# Reading an Interface Through Its Replacements: A Minibinder on a DUF3795 Protein

What is the target? It is a DUF3795 domain-containing protein from Bacteria, and the sequence shown may be only one domain of it. The binder is a minibinder of 74 residues.

Target sequence: MEILSRCGFRCDLCPAYNPNIKSFDDKKEVSEKWQKYFGFYLAPEKVGCDGCINNEAPLDTECRVRPCVNEKKLENCAYCEDFGCDKLKSRMNAFEEVISKFADIPERDYRIFLIPFNSKKHLMEIREHP

Starting binder sequence: SELERRIEKILRKLEEASKKMKIKYDKREAKKLIKILRKILRRIRKGDKGLDQKAVRKSMNESKLLIVSPKYEN

Computed backbone of the complex, before any changes:
Amino acid sequence: MEILSRCGFRCDLCPAYNPNIKSFDDKKEVSEKWQKYFGFYLAPEKVGCDGCINNEAPLDTECRVRPCVNEKKLENCAYCEDFGCDKLKSRMNAFEEVISKFADIPERDYRIFLIPFNSKKHLMEIREHP
Amino acid sequence: SELERRIEKILRKLEEASKKMKIKYDKREAKKLIKILRKILRRIRKGDKGLDQKAVRKSMNESKLLIVSPKYEN
């Protein structure tokens, strides 16, 4: 089942999403790959997320998108008339930095550690498929 | 060169995937990336030393993301 966050992350595909974690080794891999690709360190024992939609305590406590989308009473940014605002652009630019920086990314890492966070693609698919 | 071979492989896979894509956004991005990759190949084959390495990596990675995407079709 597809679970799209307010900013366009695929929570159903996210390696930190609790239903997707099968062992502590999975948590160790998330910690290592998030630090490698996104420069964000989270200790393995703290890895675990219940998603953005039905969760009072998401992992990204500094997210500016979630409060904005909630205030506007939108499902996600794909439905916003101000699509591409500074809050969303900041999220999209972080992803662009990753794909500009790294060569020779293993196919598994594309599927597990990159595709879930490709917000622009996920949101644009909705905007161009109404 | 090694880079040239990698880009040729990505281009072939992206061309194949583009024919099967059903999502409008994906088709447009794939066509755009195919043009970009072909241009990069021509520059490499001509010995162009002015290629922006970050831009080449980004184009290659964007192409591979489209090829392996779970929403890429059936």

Where does the binder sit? It sits on a surface built from three target helices and the loops beside them. F95, I99, Y110, L114 and I115 offer greasy or aromatic surface. Around them lie acidic residues (E96, E97, E107, E125, E128) and basic ones (K101, R111, K120, K121).

How far can the answers be trusted? All structures here are modelled, and every verdict on binding rests on a computed judgement of the interface, not a measurement. Whether any of these designs really binds is unknown.

## R28N with K58Y

In the starting design, the binder's R28, on helix 2, forms a salt bridge with the target's E128. Its K58, on helix 3, pairs with E96 and also touches I99 and S100. Could R28N and K58Y together give the binder a tighter hold on the target?

No, a looser hold is predicted, so both replacements are dropped. N28 has no steady contact, while Y58 still touches E96, I99 and S100 but carries no charge. The likely reason is the loss of two charge pairs, though this step cannot say which matters more.

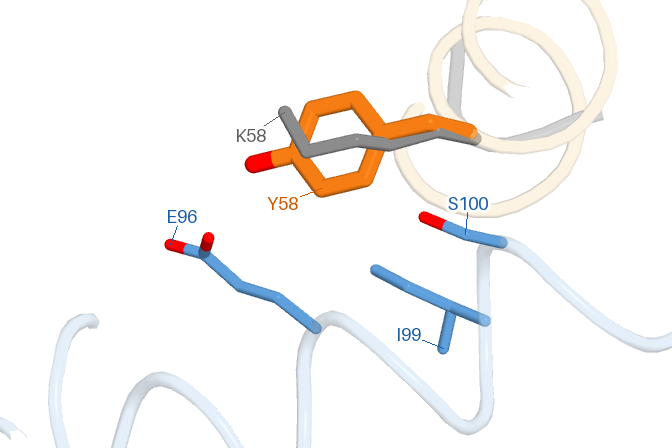
K58Y beside the target's E96, I99 and S100, with the old side chain gray, the new one orange and the target's residues blue. These views use one predicted model apiece and draw its polar contacts as dashes; the text follows the consensus of the predictions, so the two can differ.

## V68Y

V68 lies on helix 3 of the binder, where it touches the target's E107 and its backbone hydrogen-bonds to R111. If the binder carried V68Y instead, would it hold onto the target more firmly?

Yes, more firmly, by prediction, and Y68 becomes part of the best design so far. The backbone bond stays, and the new side chain reaches Y110 and R111 as well as E107. A large aromatic ring probably covers more of this surface than valine can. Nearby, the binder's E73 gains a salt bridge with R111.

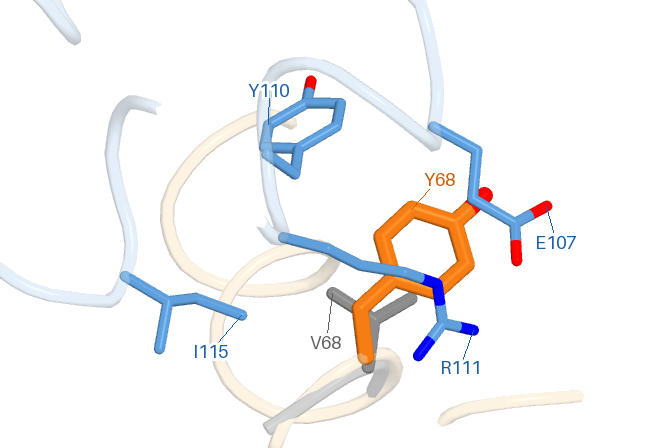
V68Y beside the target's E107, Y110, R111 and I115.

## I23V with R57K

I23, in a binder loop, rests against the target's E125. R57, on helix 3, hydrogen-bonds to the backbone of S100 and touches K101, F102 and A103. True or false: the variant with I23V and R57K is predicted to bind the target less tightly than the best design so far does.

False; binding is predicted to be roughly equal, and neither replacement is kept. V23 still meets E125. K57 touches S100 and A103 and hydrogen-bonds to the backbone of K101. Both swaps are conservative, which probably explains the tie.

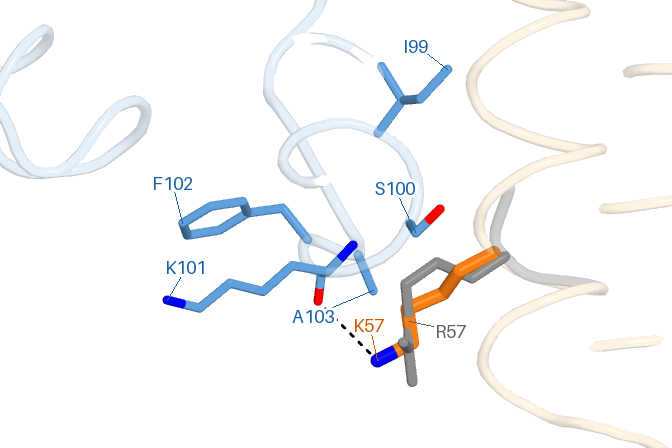
R57K beside the target's I99, S100, K101, F102 and A103.

## Y25R with E73L

Y25, on helix 2 of the binder, lies across the target's K121, M124, E125 and E128. E73, in the loop near the binder's end, pairs with R111 but sits close to E107, which has the same charge. How is the predicted favourability of binding affected by Y25R and E73L together?

It is essentially unaffected, and the best design so far keeps Y25 and E73. R25 forms a salt bridge with E128 but comes near the like-charged K121, while L73 rests on R111. Gains and losses in charge pairing may cancel, but the two effects cannot be separated here.

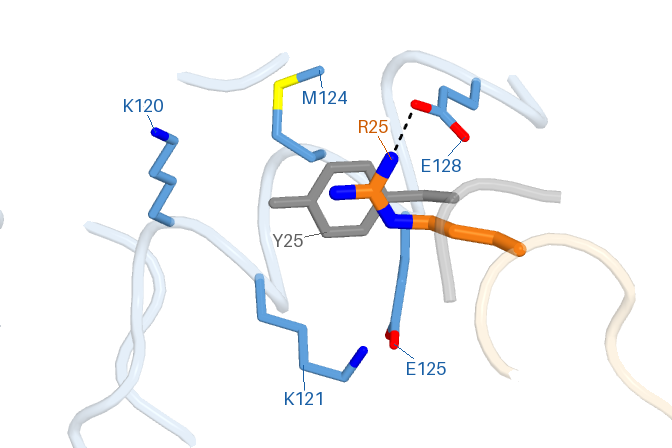
Y25R beside the target's K120, K121, M124, E125 and E128.

## N61I

N61 sits on helix 3 of the binder. Its side chain hydrogen-bonds to the backbone of the target's I99 and F102 and to Y110, and it also touches I99. Could N61I give the binder a tighter hold?

No, the predicted hold is looser, and N61 stays. I61 touches I99 and Y110 but has lost all of those hydrogen bonds. Isoleucine's side chain cannot form them, so polar groups on the target are probably left unsatisfied.

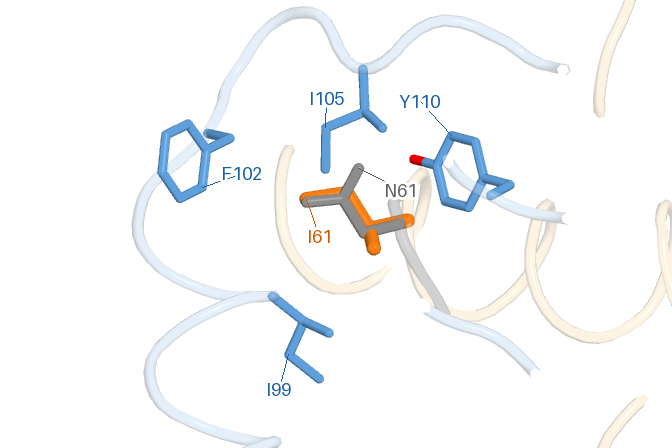
N61I beside the target's I99, F102, I105 and Y110.

## I23V

This time I23, the loop residue resting against the target's E125, changes alone. With I23V, would the binder be expected to hold on more firmly?

No, about as firmly as before, so I23 remains. V23 meets E125 just as I23 does. The two side chains differ little in size and are both greasy, so a small effect is unsurprising.

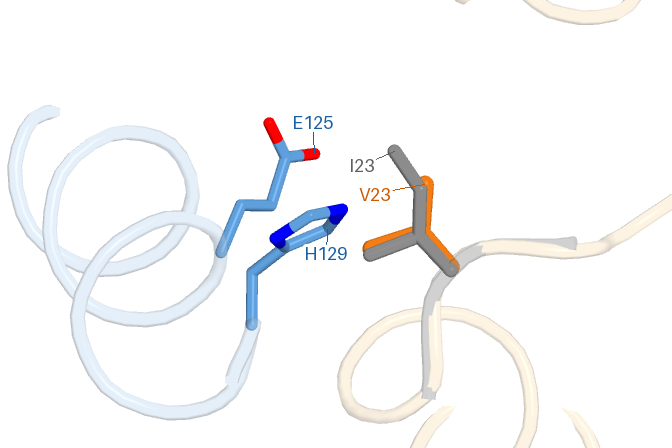
I23V beside the target's E125 and H129.

## D26S with R57K

D26, on helix 2 of the binder, pairs with the target's K121 but also lies against E125, a like charge. R57 still hydrogen-bonds to the backbone of S100 and touches K101, F102 and A103. True or false: the variant with D26S and R57K is predicted to bind less tightly than the best design so far does.

False; it is predicted to bind more tightly, and both replacements are carried forward. S26 makes only light contact with K121 and E125, while K57 touches S100 and hydrogen-bonds to the backbone of K101. Elsewhere, E73 now pairs with R10 instead of R111. Relief from the repulsion between D26 and E125 may contribute, but no variant tests D26S alone.

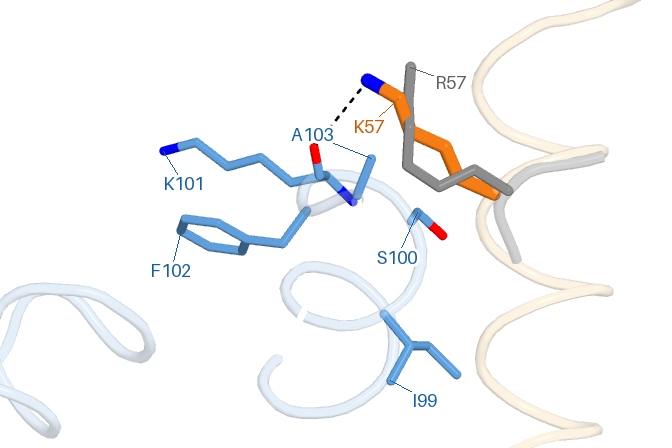
R57K beside the target's I99, S100, K101, F102 and A103.

## N61F with S69I

N61 keeps its hydrogen bonds to the backbone of I99 and F102 and to Y110. S69, in the loop after helix 3 of the binder, lies only lightly against the target's I115 and K121. How is the predicted favourability of binding affected by N61F and S69I together?

It goes down sharply, and both are rejected. The model no longer places this binder reliably, so there are no new contacts to interpret. Phenylalanine is bulky and cannot replace asparagine's hydrogen bonds, which may be the trouble, but S69I could share the blame.

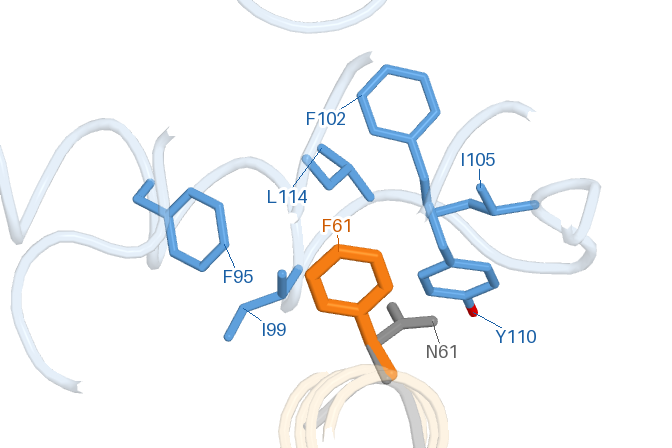
N61F, laid onto the earlier design's pose, beside the target's F95, I99, F102, I105, Y110 and L114.

## L65S

L65, on helix 3 of the binder, nestles among the target's F95, Y110, L114 and I115. Could L65S give a tighter hold?

No, a much looser hold is predicted, and L65 stays. S65 keeps only its contact with Y110. Serine is small and polar, so it probably leaves this greasy patch poorly covered.

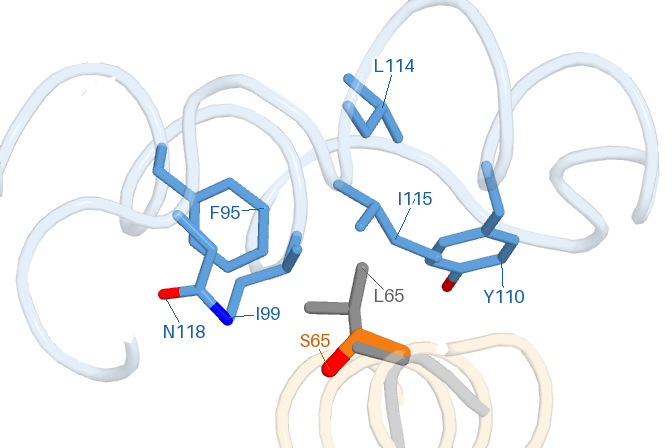
L65S beside the target's F95, I99, Y110, L114, I115 and N118.

## Y25H

Y25, on helix 2, still spans the target's K121, M124, E125 and E128. Were Y25H in its place, would the binder be expected to hold on more firmly?

No, less firmly, and the replacement is dropped. H25 hydrogen-bonds to E128 and keeps touching M124 and E125, but it loses K121. Histidine's smaller ring may simply cover less, although the contacts do not settle the matter.

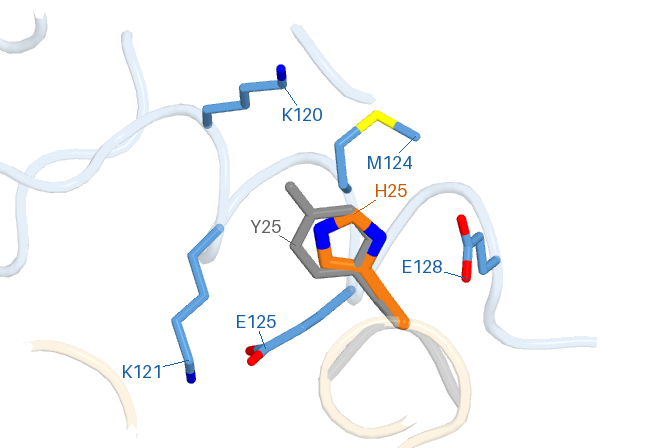
Y25H beside the target's K120, K121, M124, E125 and E128.

## N61G

N61 of the binder again bonds to the backbone of I99 and F102 and to Y110. True or false: the N61G variant is predicted to bind the target less tightly than the best design so far does.

True, it is predicted to bind less tightly, so N61 is retained. G61 has only a faint contact with Y110. With no side chain, glycine cannot make asparagine's hydrogen bonds, which is the likely cause.

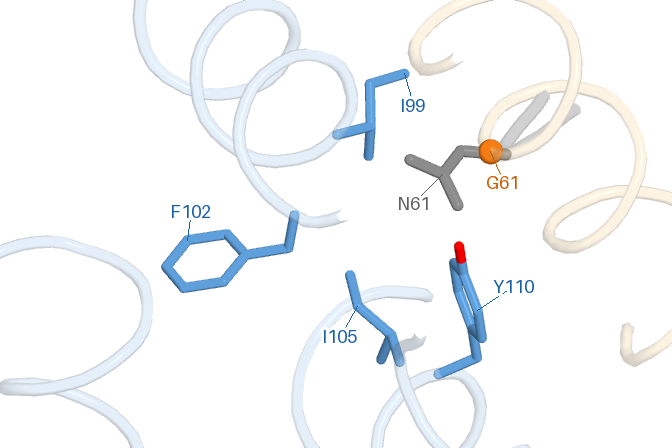
N61G beside the target's I99, F102, I105 and Y110.

## K64W

K64, on helix 3 of the binder, lies against the target's Y110. How is the predicted favourability of binding affected by K64W?

It is unaffected, to a close approximation, and K64 stays. W64 also rests on Y110. The larger aromatic surface finds no new partner on the target, which may be why it brings no advantage.

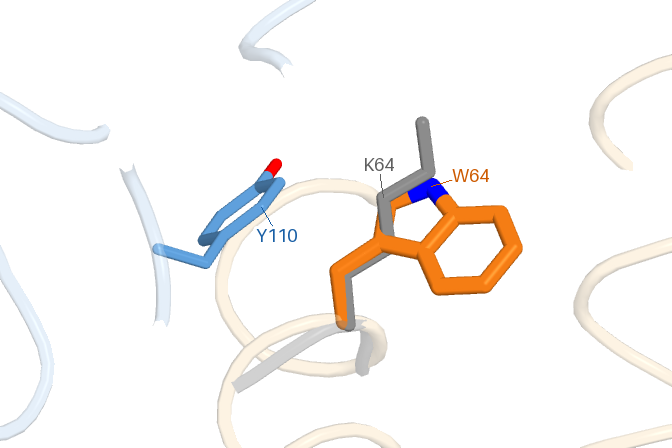
K64W beside the target's Y110.

## K54R

K54, on helix 3, passes close to the target's E97 and S100 with little real contact. Could K54R tighten the hold?

No, the predicted hold stays similar, and K54 is kept. R54 does form a salt bridge with E97 and rests on S100. Such a bond may pay back little if water already satisfies both charges.

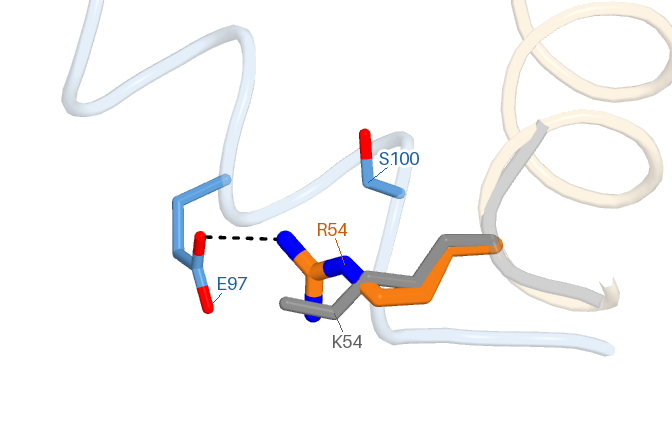
K54R beside the target's E97 and S100.

## E62M

E62, on helix 3 of the binder, lies against the target's I99. With E62M, would the binder be expected to hold on more firmly?

No, about as firmly as before, so E62 remains. M62 touches I99 too. Swapping a charged side chain for a greasy one changes little here, perhaps because the contact itself is preserved.

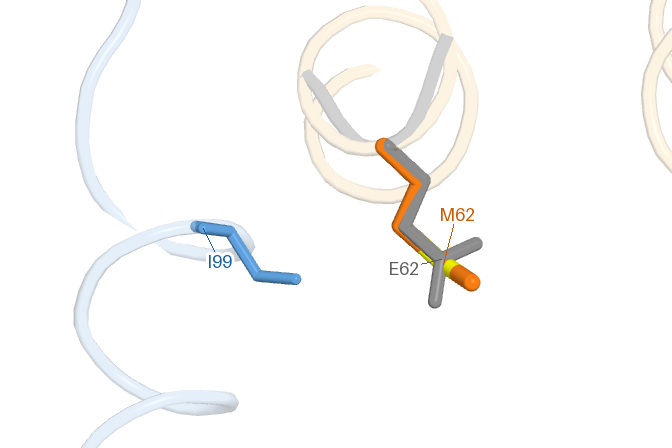
E62M beside the target's I99.

## R6K

R6, on helix 1 of the binder, forms a salt bridge with the target's D104. True or false: the R6K variant is predicted to bind less tightly than the best design so far does.

False; the two are predicted to bind about equally, and R6 stays. K6 keeps the salt bridge. A positive charge seems to be enough at this position.

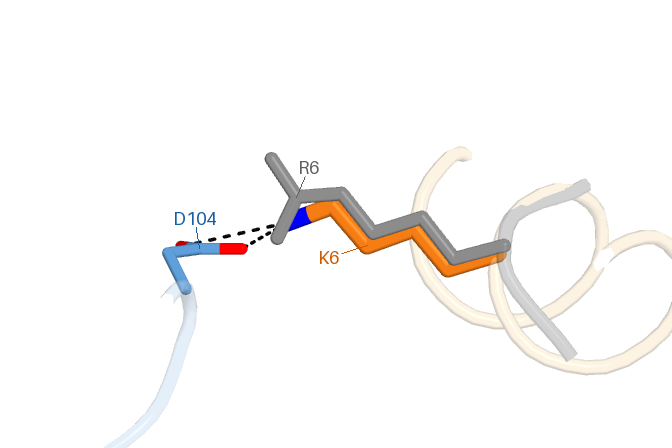
R6K beside the target's D104.

## S26I

S26, on helix 2 of the binder, lies lightly against the target's K121 and E125. How is the predicted favourability of binding affected by S26I?

It goes down, and S26 is kept. I26 makes fuller contact with both residues, yet its neighbor Y25 loses its own contacts with them. A greasy side chain is probably a poor partner for two charged ones.

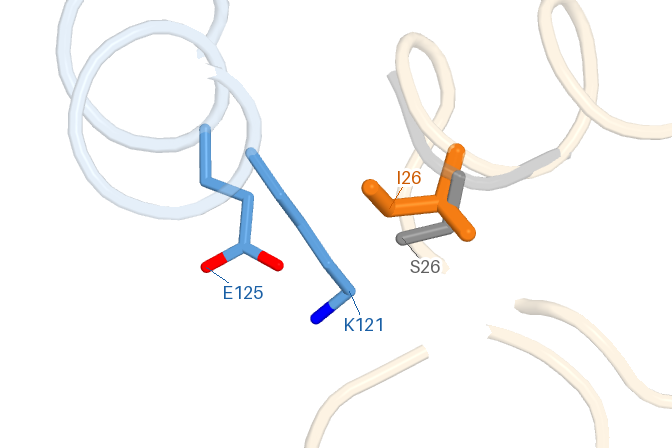
S26I beside the target's K121 and E125.

## N61V

N61 still holds the backbone of I99 and F102, along with Y110, through its side chain. Could N61V give the binder a tighter hold?

No, a far looser hold is predicted, and N61 stays. V61 touches I99 and Y110 but makes none of the old hydrogen bonds, and L65 loses its contacts with L114 and I115. As with the other replacements here, the missing polar side chain is the likely cause.

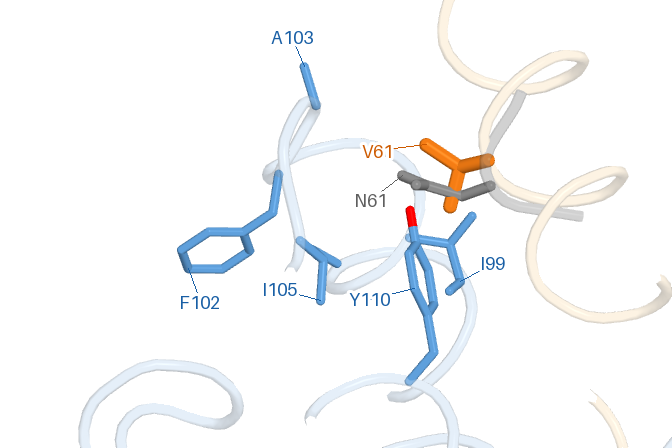
N61V beside the target's I99, F102, A103, I105 and Y110.

## The best design overall

Which design comes out ahead? It is the starting binder with V68Y, D26S and R57K, and its predicted binding is far better than the start's.

Final binder sequence: SELERRIEKILRKLEEASKKMKIKYSKREAKKLIKILRKILRRIRKGDKGLDQKAVKKSMNESKLLIYSPKYEN

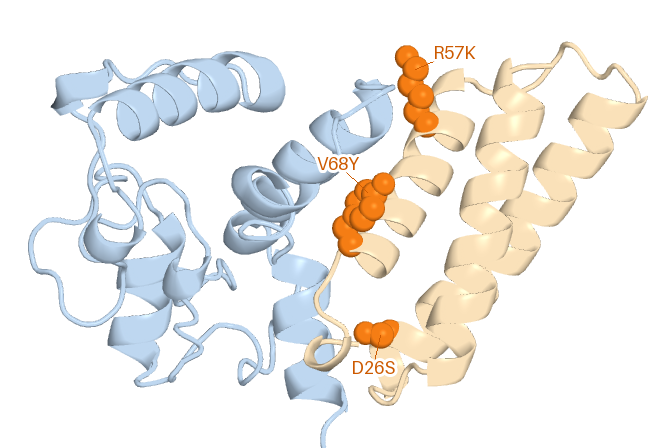
The whole final complex, with the target pale blue, the binder pale orange and the side chains that differ from the start shown as orange spheres.

## What this target wants from a binder

Which positions carry the interface? Helix 3 of the binder does most of the work. The predictions favor asparagine at 61, whose side chain can hydrogen-bond to the backbone of the target's I99 and F102 and to Y110. Isoleucine, glycine and valine all do worse there, as does phenylalanine in a paired step. Position 65 needs a greasy side chain among F95, Y110, L114 and I115, and position 68 gains from a large aromatic one near E107, Y110 and R111.

What suits helix 2? Tyrosine is favored over histidine at 25, while arginine ties only in company with E73L. At 26, serine does better than isoleucine, and it improves on aspartate in a step shared with R57K. Positive charges at 28 and 58 match E128 and E96, but they are tested only together.

Where is there freedom? Conservative swaps at 6 and 23 change little, as do K54R, E62M and K64W.

What should be avoided? The predictions argue against removing polar groups that bond to the target's backbone, putting a small polar residue into the greasy patch, and placing a greasy side chain between K121 and E125. An acidic residue beside E125 is also suspect, though less certainly.